Substitutions in a nanobody against L-dopachrome isomerase

The target is L-dopachrome isomerase from Valvatida: MPVLKIITNIPKGEMASDLELKLSNKLKECITQWKEQYFTIWLLPGQRIIRGRDNSPNAIIELYCCAAFNDTETNRQITRLLIEFSSKELGIAQDRMSVLLYRLKSDCVGLANGTLVSDLVPEHTDLHRLSS

The starting nanobody, numbered sequentially along its chain, is: QVQLQESGGGLVQAGGSLRLTCALSERNEYLNIMGWFRQPPGKEREFVASLDWDDGSTHYTDSVKGRFTISRDNAENTLYLQMNSLKTEDTAVYYCAAAMDLGDPGAEYYAYWGQGTQVTVSS

All structures and binding outcomes here are computed predictions, with no experimental measurement behind them.

1. Problem: The starting design is our template. Its Y30 in CDR1 packs against target Y38, L111 and L120, D52 in CDR2 has no steady contact, and Y112 in CDR3 rests on target D119, hydrogen bonding to its backbone. Do Y to V at position 30, D to Y at 52 and Y to V at 112 improve predicted recognition? Solution: No, predicted recognition worsens, and we keep the template. The mutant has no reliable pose. Shrinking two contacting rings probably costs packing, but the three substitutions cannot be judged separately.

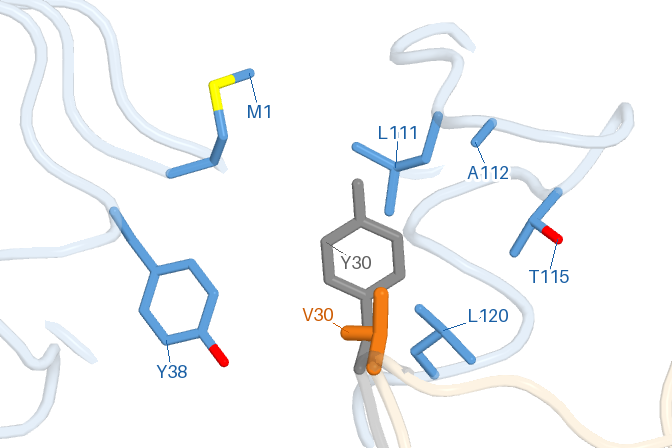
Y to V at position 30 near target Y38, L111 and L120, with the old side chain gray, the new one orange and target residues blue. The close-ups each come from a single predicted structure, whose polar contacts are dashed; some don't hold up in repeat predictions, and the text doesn't count them.

2. Problem: Is Y to H at position 30 alone, replacing the ring against target Y38, L111 and L120, a predicted upgrade over the template? Solution: No, it is a predicted downgrade, with no dependable placement on the target. Histidine is shorter and more polar than tyrosine, and probably fits this largely hydrophobic patch less well.

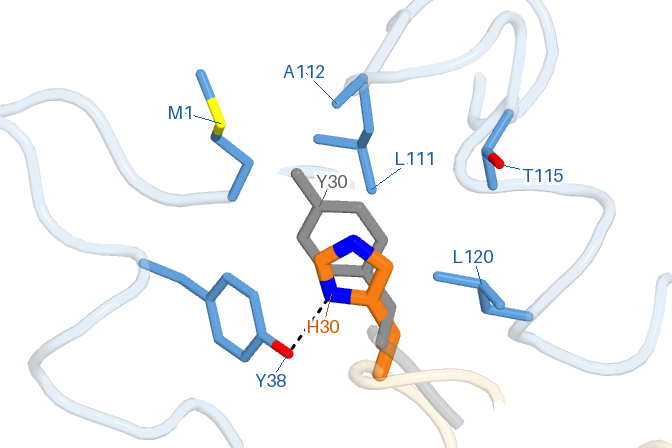
Y to H at position 30, with target Y38, L111 and L120.

3. Problem: Binder M34 in CDR1 has no steady contact. In CDR3, L102 packs against target Q33, W34 and L127, while Y112 holds target D119. Do M to F at position 34, L to F at 102 and Y to F at 112 weaken or strengthen the modelled grip? Solution: They strengthen it, and this mutant becomes the template. Binder F102 lies against target Q33, W34 and V121, F112 only grazes D119 and L120, and F34 makes no steady contact.

Elsewhere, binder Y30 gains a hydrogen bond to the target A112 backbone, D52 a salt bridge to K35, and M100 contact with V117. Binder N28 loses its hydrogen bond to target T115, M100 leaves Y38, and Y109 leaves L127. A broad ring beside target W34 is a plausible benefit, though this mutant alone cannot assign credit.

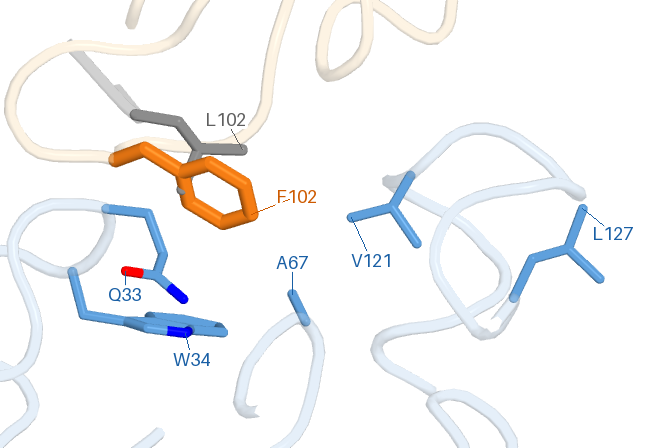
L to F at position 102, with target Q33, W34, V121 and L127.

4. Problem: Binder Y30 now packs against target Y38, L111 and L120 and hydrogen bonds to the A112 backbone. Y to F at position 30 would impair predicted recognition: true? Solution: True, and severely, leaving no trustworthy pose. Only the hydroxyl is removed, so a ring alone appears insufficient. The polar tip may help seat the side chain beside the target backbone.

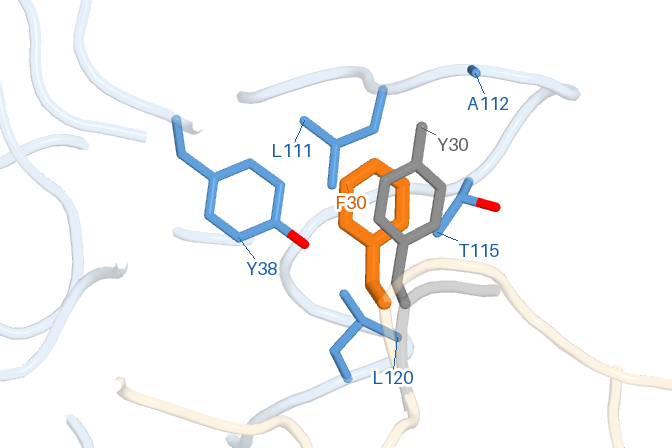
Y to F at position 30, with target Y38, L111, A112 and L120.

5. Problem: Binder Y30 sits by target Y38, L111, A112 and L120. In CDR3, D101 packs against target K35 and Y38, forms a salt bridge with K35 and hydrogen bonds to Q37, while Y109 skims A67, P122 and T125. How do Y to E at position 30, D to I at 101 and Y to L at 109 alter predicted recognition? Solution: It worsens, and the binding geometry becomes uncertain. Glutamate brings charge to a hydrophobic patch, and isoleucine cannot form a salt bridge. Either could account for the loss.

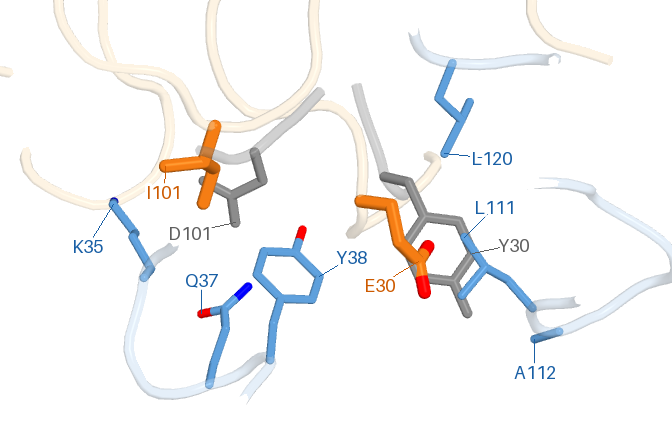
Y to E at position 30 and D to I at 101, with target K35, Q37, Y38, L111 and L120.

6. Problem: Binder L31 in CDR1 touches target L120, and F102 covers Q33, W34 and V121. Binder E108 in CDR3 rests on target H124, with a backbone hydrogen bond. With L to F at position 31, F to V at 102 and E to M at 108, is binding predicted to be tighter or looser? Solution: Much looser than the template, with no credible pose. Valine probably cannot span the surface that F102 covers, although the other substitutions may contribute.

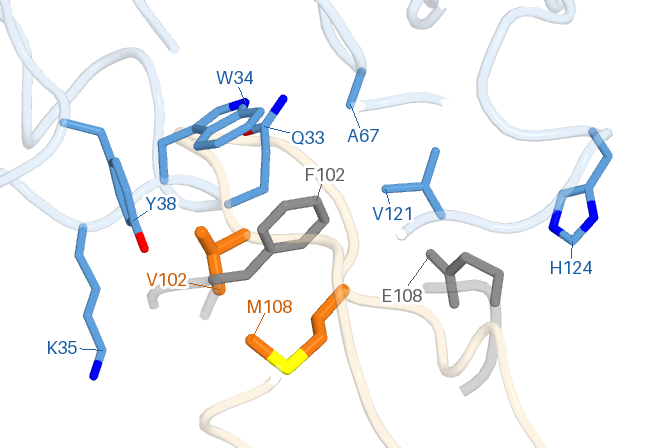
F to V at position 102 and E to M at 108, laid onto the template's pose, with target Q33, W34, V121 and H124.

7. Problem: Does F to L at position 102, restoring the original residue against target Q33, W34 and V121, improve predicted recognition? Solution: No, predicted recognition worsens and the pose becomes unreliable. This isolates one substitution from mutant 3: with F34 and F112 present in the binder, phenylalanine outperforms leucine here. Its flat face probably packs more fully against the target's tryptophan and valine.

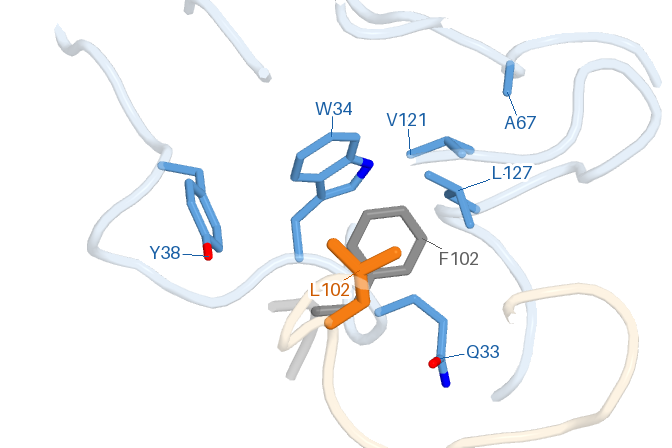
F to L at position 102, with target Q33, W34 and V121.

8. Problem: Binder D101 engages target K35, Q37 and Y38, G103 makes a backbone-to-backbone hydrogen bond with Q33, and F112 brushes D119 and L120. Are D to V at position 101, G to K at 103 and F to N at 112 a predicted upgrade? Solution: No, they are a predicted downgrade, without a convincing pose. Removing an acid and adding a base near target K35 may spoil the charge match, though no substitution is isolated.

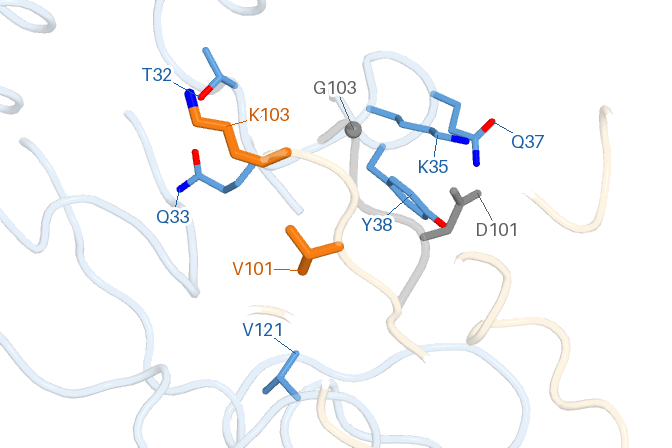
D to V at position 101 and G to K at 103, laid onto the template's pose, with target Q33, K35, Q37 and Y38.

9. Problem: In CDR1, binder N28 has only glancing contact with target L120, as E29 does with A112. Do N to L at position 28 and E to S at 29 weaken or strengthen the modelled grip? Solution: They weaken it greatly, and no firm pose emerges. Such light contacts do not explain the loss. One possibility is a change in the loop that presents binder Y30.

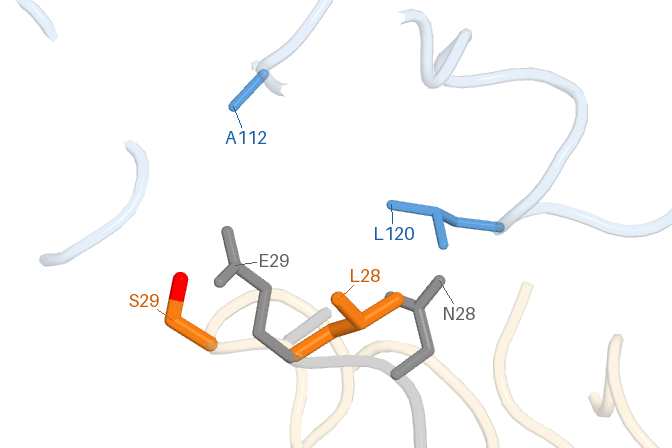
N to L at position 28 and E to S at 29, with target A112 and L120.

10. Problem: Binder L31 touches target L120, M100 in CDR3 nestles among W34, V117, L120 and V121, and Y109 skims A67, P122 and T125. L to F at position 31, M to V at 100 and Y to W at 109 would impair predicted recognition: true? Solution: True, by a wide margin, and the placement is uncertain. Short, branched valine may fail to reach into the cluster that flexible methionine fills. The two enlarged side chains could also crowd the interface.

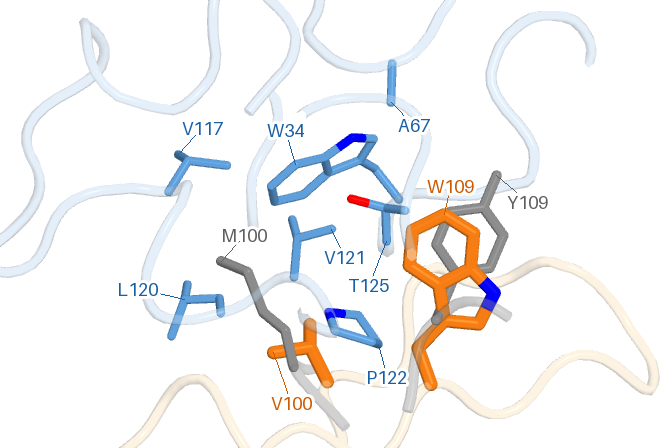
M to V at position 100 and Y to W at 109, with target W34, V117, L120, V121 and T125.

11. Problem: Binder D101 pairs with target K35 and also contacts Q37 and Y38, while Y110 in CDR3 just reaches P122. How do D to E at position 101 and Y to W at 110 alter predicted recognition? Solution: It worsens sharply, with no dependable pose. The charge is preserved, so the extra length of glutamate may misplace the carboxylate, or the bulkier tryptophan may disturb the loop.

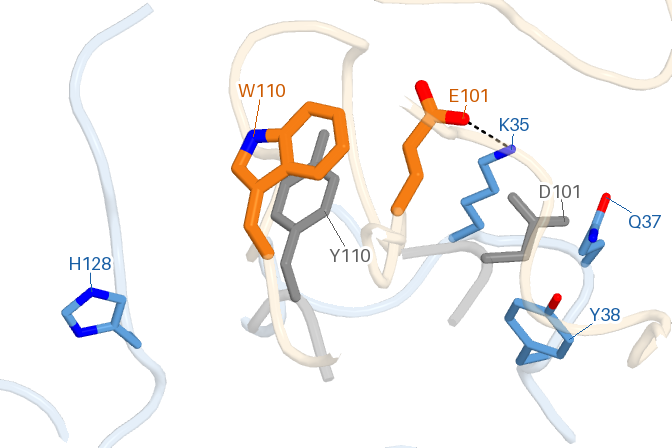
D to E at position 101 and Y to W at 110, with target K35, Q37 and Y38.

12. Problem: Binder E29 grazes target A112, and Y109 lightly meets A67, P122 and T125. With E to P at position 29 and Y to F at 109, is binding predicted to be tighter or looser? Solution: Tighter, and this mutant becomes the template. Binder F109 packs against target T125, while P29 has no steady contact. Proline may stiffen CDR1, and phenylalanine may settle more easily without a hydroxyl, but their shares are unknown. Binder Y30 loses its hydrogen bond to target A112, so that bond alone probably does not explain the preference for tyrosine.

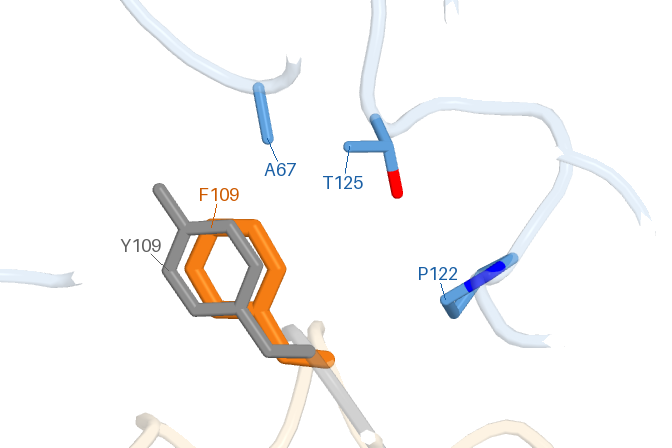
Y to F at position 109, with target A67, P122 and T125.

13. Problem: Binder Y30 packs against target Y38, L111, A112 and L120, I33 in CDR1 brushes K35, and E108 makes a backbone hydrogen bond with H124. Do Y to T at position 30, I to Y at 33 and E to K at 108 improve predicted recognition? Solution: No, predicted recognition is far worse, with no reliable pose. Threonine keeps a hydroxyl but lacks the ring and its reach, a likely cost, though the other substitutions may add to it.

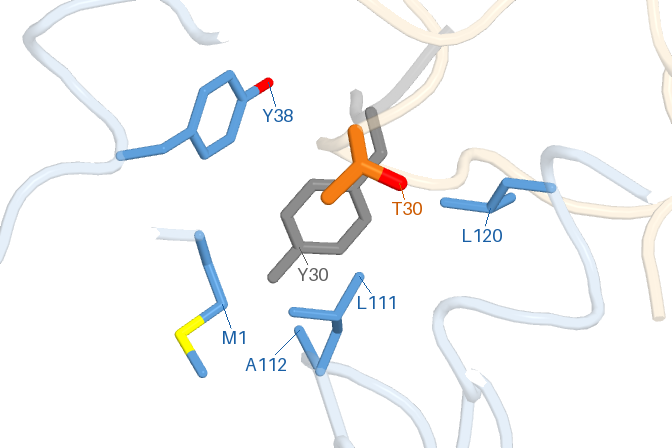
Y to T at position 30, with target Y38, L111, A112 and L120.

14. Problem: Binder I33 has only marginal contact with target K35. Is I to L at position 33 a predicted upgrade? Solution: No, it is a large predicted downgrade, and the pose is no longer dependable. The contact does not explain this. Isoleucine branches nearer the backbone than leucine, and that shape may support the binding loops.

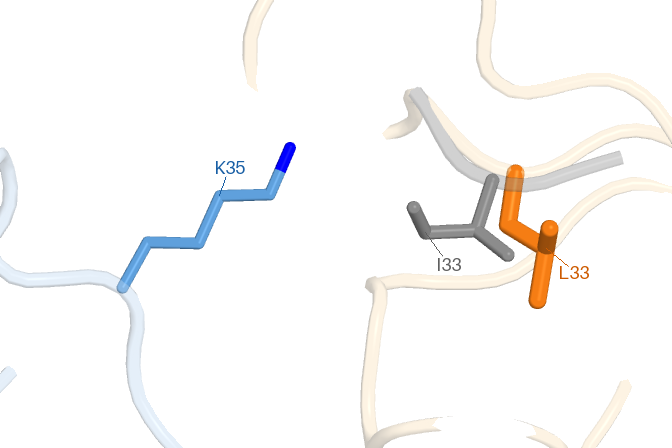
I to L at position 33, with target K35.

15. Problem: Binder D101 packs against target K35 and Y38, with a salt bridge to K35 and hydrogen bonds to Q37 and Y38, while F109 rests on T125. Do D to N at position 101 and F to Y at 109 weaken or strengthen the modelled grip? Solution: They weaken it, so the template stays. Binder N101 still packs against and hydrogen bonds to target K35 and Y38, but the salt bridge and the Q37 bond disappear. Binder Y109 only skims target P122, and Y30 regains its bond to the A112 backbone. Lost charge pairing and lost T125 packing are both plausible causes.

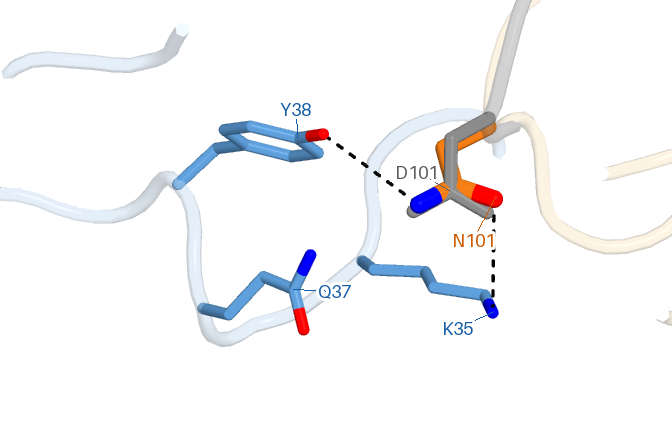
D to N at position 101, with target K35, Q37 and Y38.

16. Problem: Binder G103 in CDR3 meets target Q33 through a hydrogen bond between their backbones. G to D at position 103 would impair predicted recognition: true? Solution: Not true; predicted recognition improves, and this mutant becomes the template. Binder D103 keeps the backbone bond and adds a salt bridge to target K28, a helix residue. That new charge pair probably outweighs the loss of packing between binder L31 and target L120.

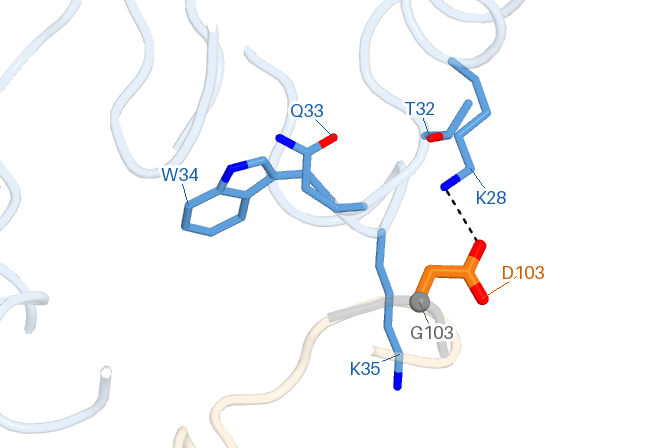
G to D at position 103, with target K28 and Q33.

17. Problem: Binder F102 covers target Q33, W34 and V121, D103 engages K28 and the Q33 backbone, and neighboring D104 has no steady contact. How do F to L at position 102, D to G at 103 and D to N at 104 alter predicted recognition? Solution: It worsens greatly, leaving no trustworthy pose. Two residues already favored in single substitutions are removed together, which probably explains the loss. The role of position 104 remains unresolved.

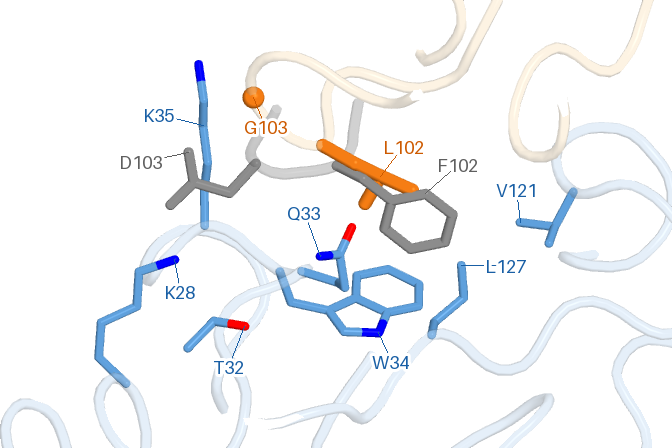
F to L at position 102 and D to G at 103, with target K28, Q33, W34 and V121.

The best design is mutant 16, which has a confidently modelled interface and is predicted to bind far better than the start. It carries E to P at position 29, M to F at 34, L to F at 102, G to D at 103, Y to F at 109 and Y to F at 112.

Its sequence is: QVQLQESGGGLVQAGGSLRLTCALSERNPYLNIFGWFRQPPGKEREFVASLDWDDGSTHYTDSVKGRFTISRDNAENTLYLQMNSLKTEDTAVYYCAAAMDFDDPGAEFYAFWGQGTQVTVSS

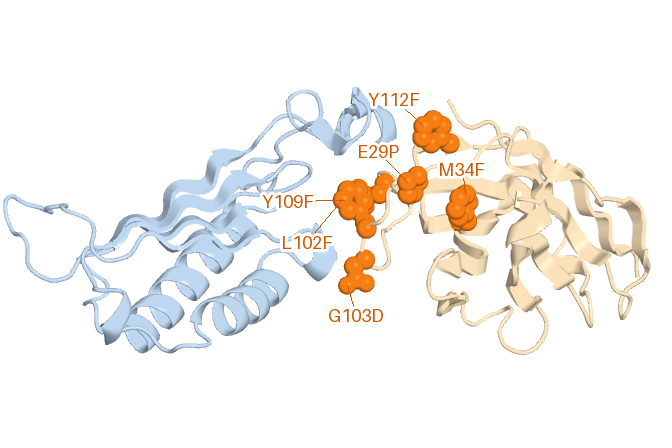
The final complex, with the target pale blue, the binder pale orange and side chains that differ from the start as orange spheres.

What does this target want? The predictions favor hydrophobic packing flanked by acids. Tyrosine at binder position 30 lies against target Y38, L111, A112 and L120. Methionine at 100 reaches W34, V117, L120 and V121, and phenylalanine at 102 covers Q33, W34 and V121. Binder A111 and F112 extend the packing over target L120, V121 and P122. Binder aspartates 52 and 101 pair with target K35, and aspartate 103 pairs with K28 while its backbone holds Q33.

The clearest evidence, from single substitutions, supports binder Y30, I33, F102 and D103. Support for D52, M100, D101, P29 and F109 comes from combined substitutions and is less certain. The predictions argue against replacing Y30, shrinking positions 100 or 102, or removing the acids that face the target's lysines. They also urge caution with conservative substitutions, even at a residue such as binder I33 that hardly meets the target.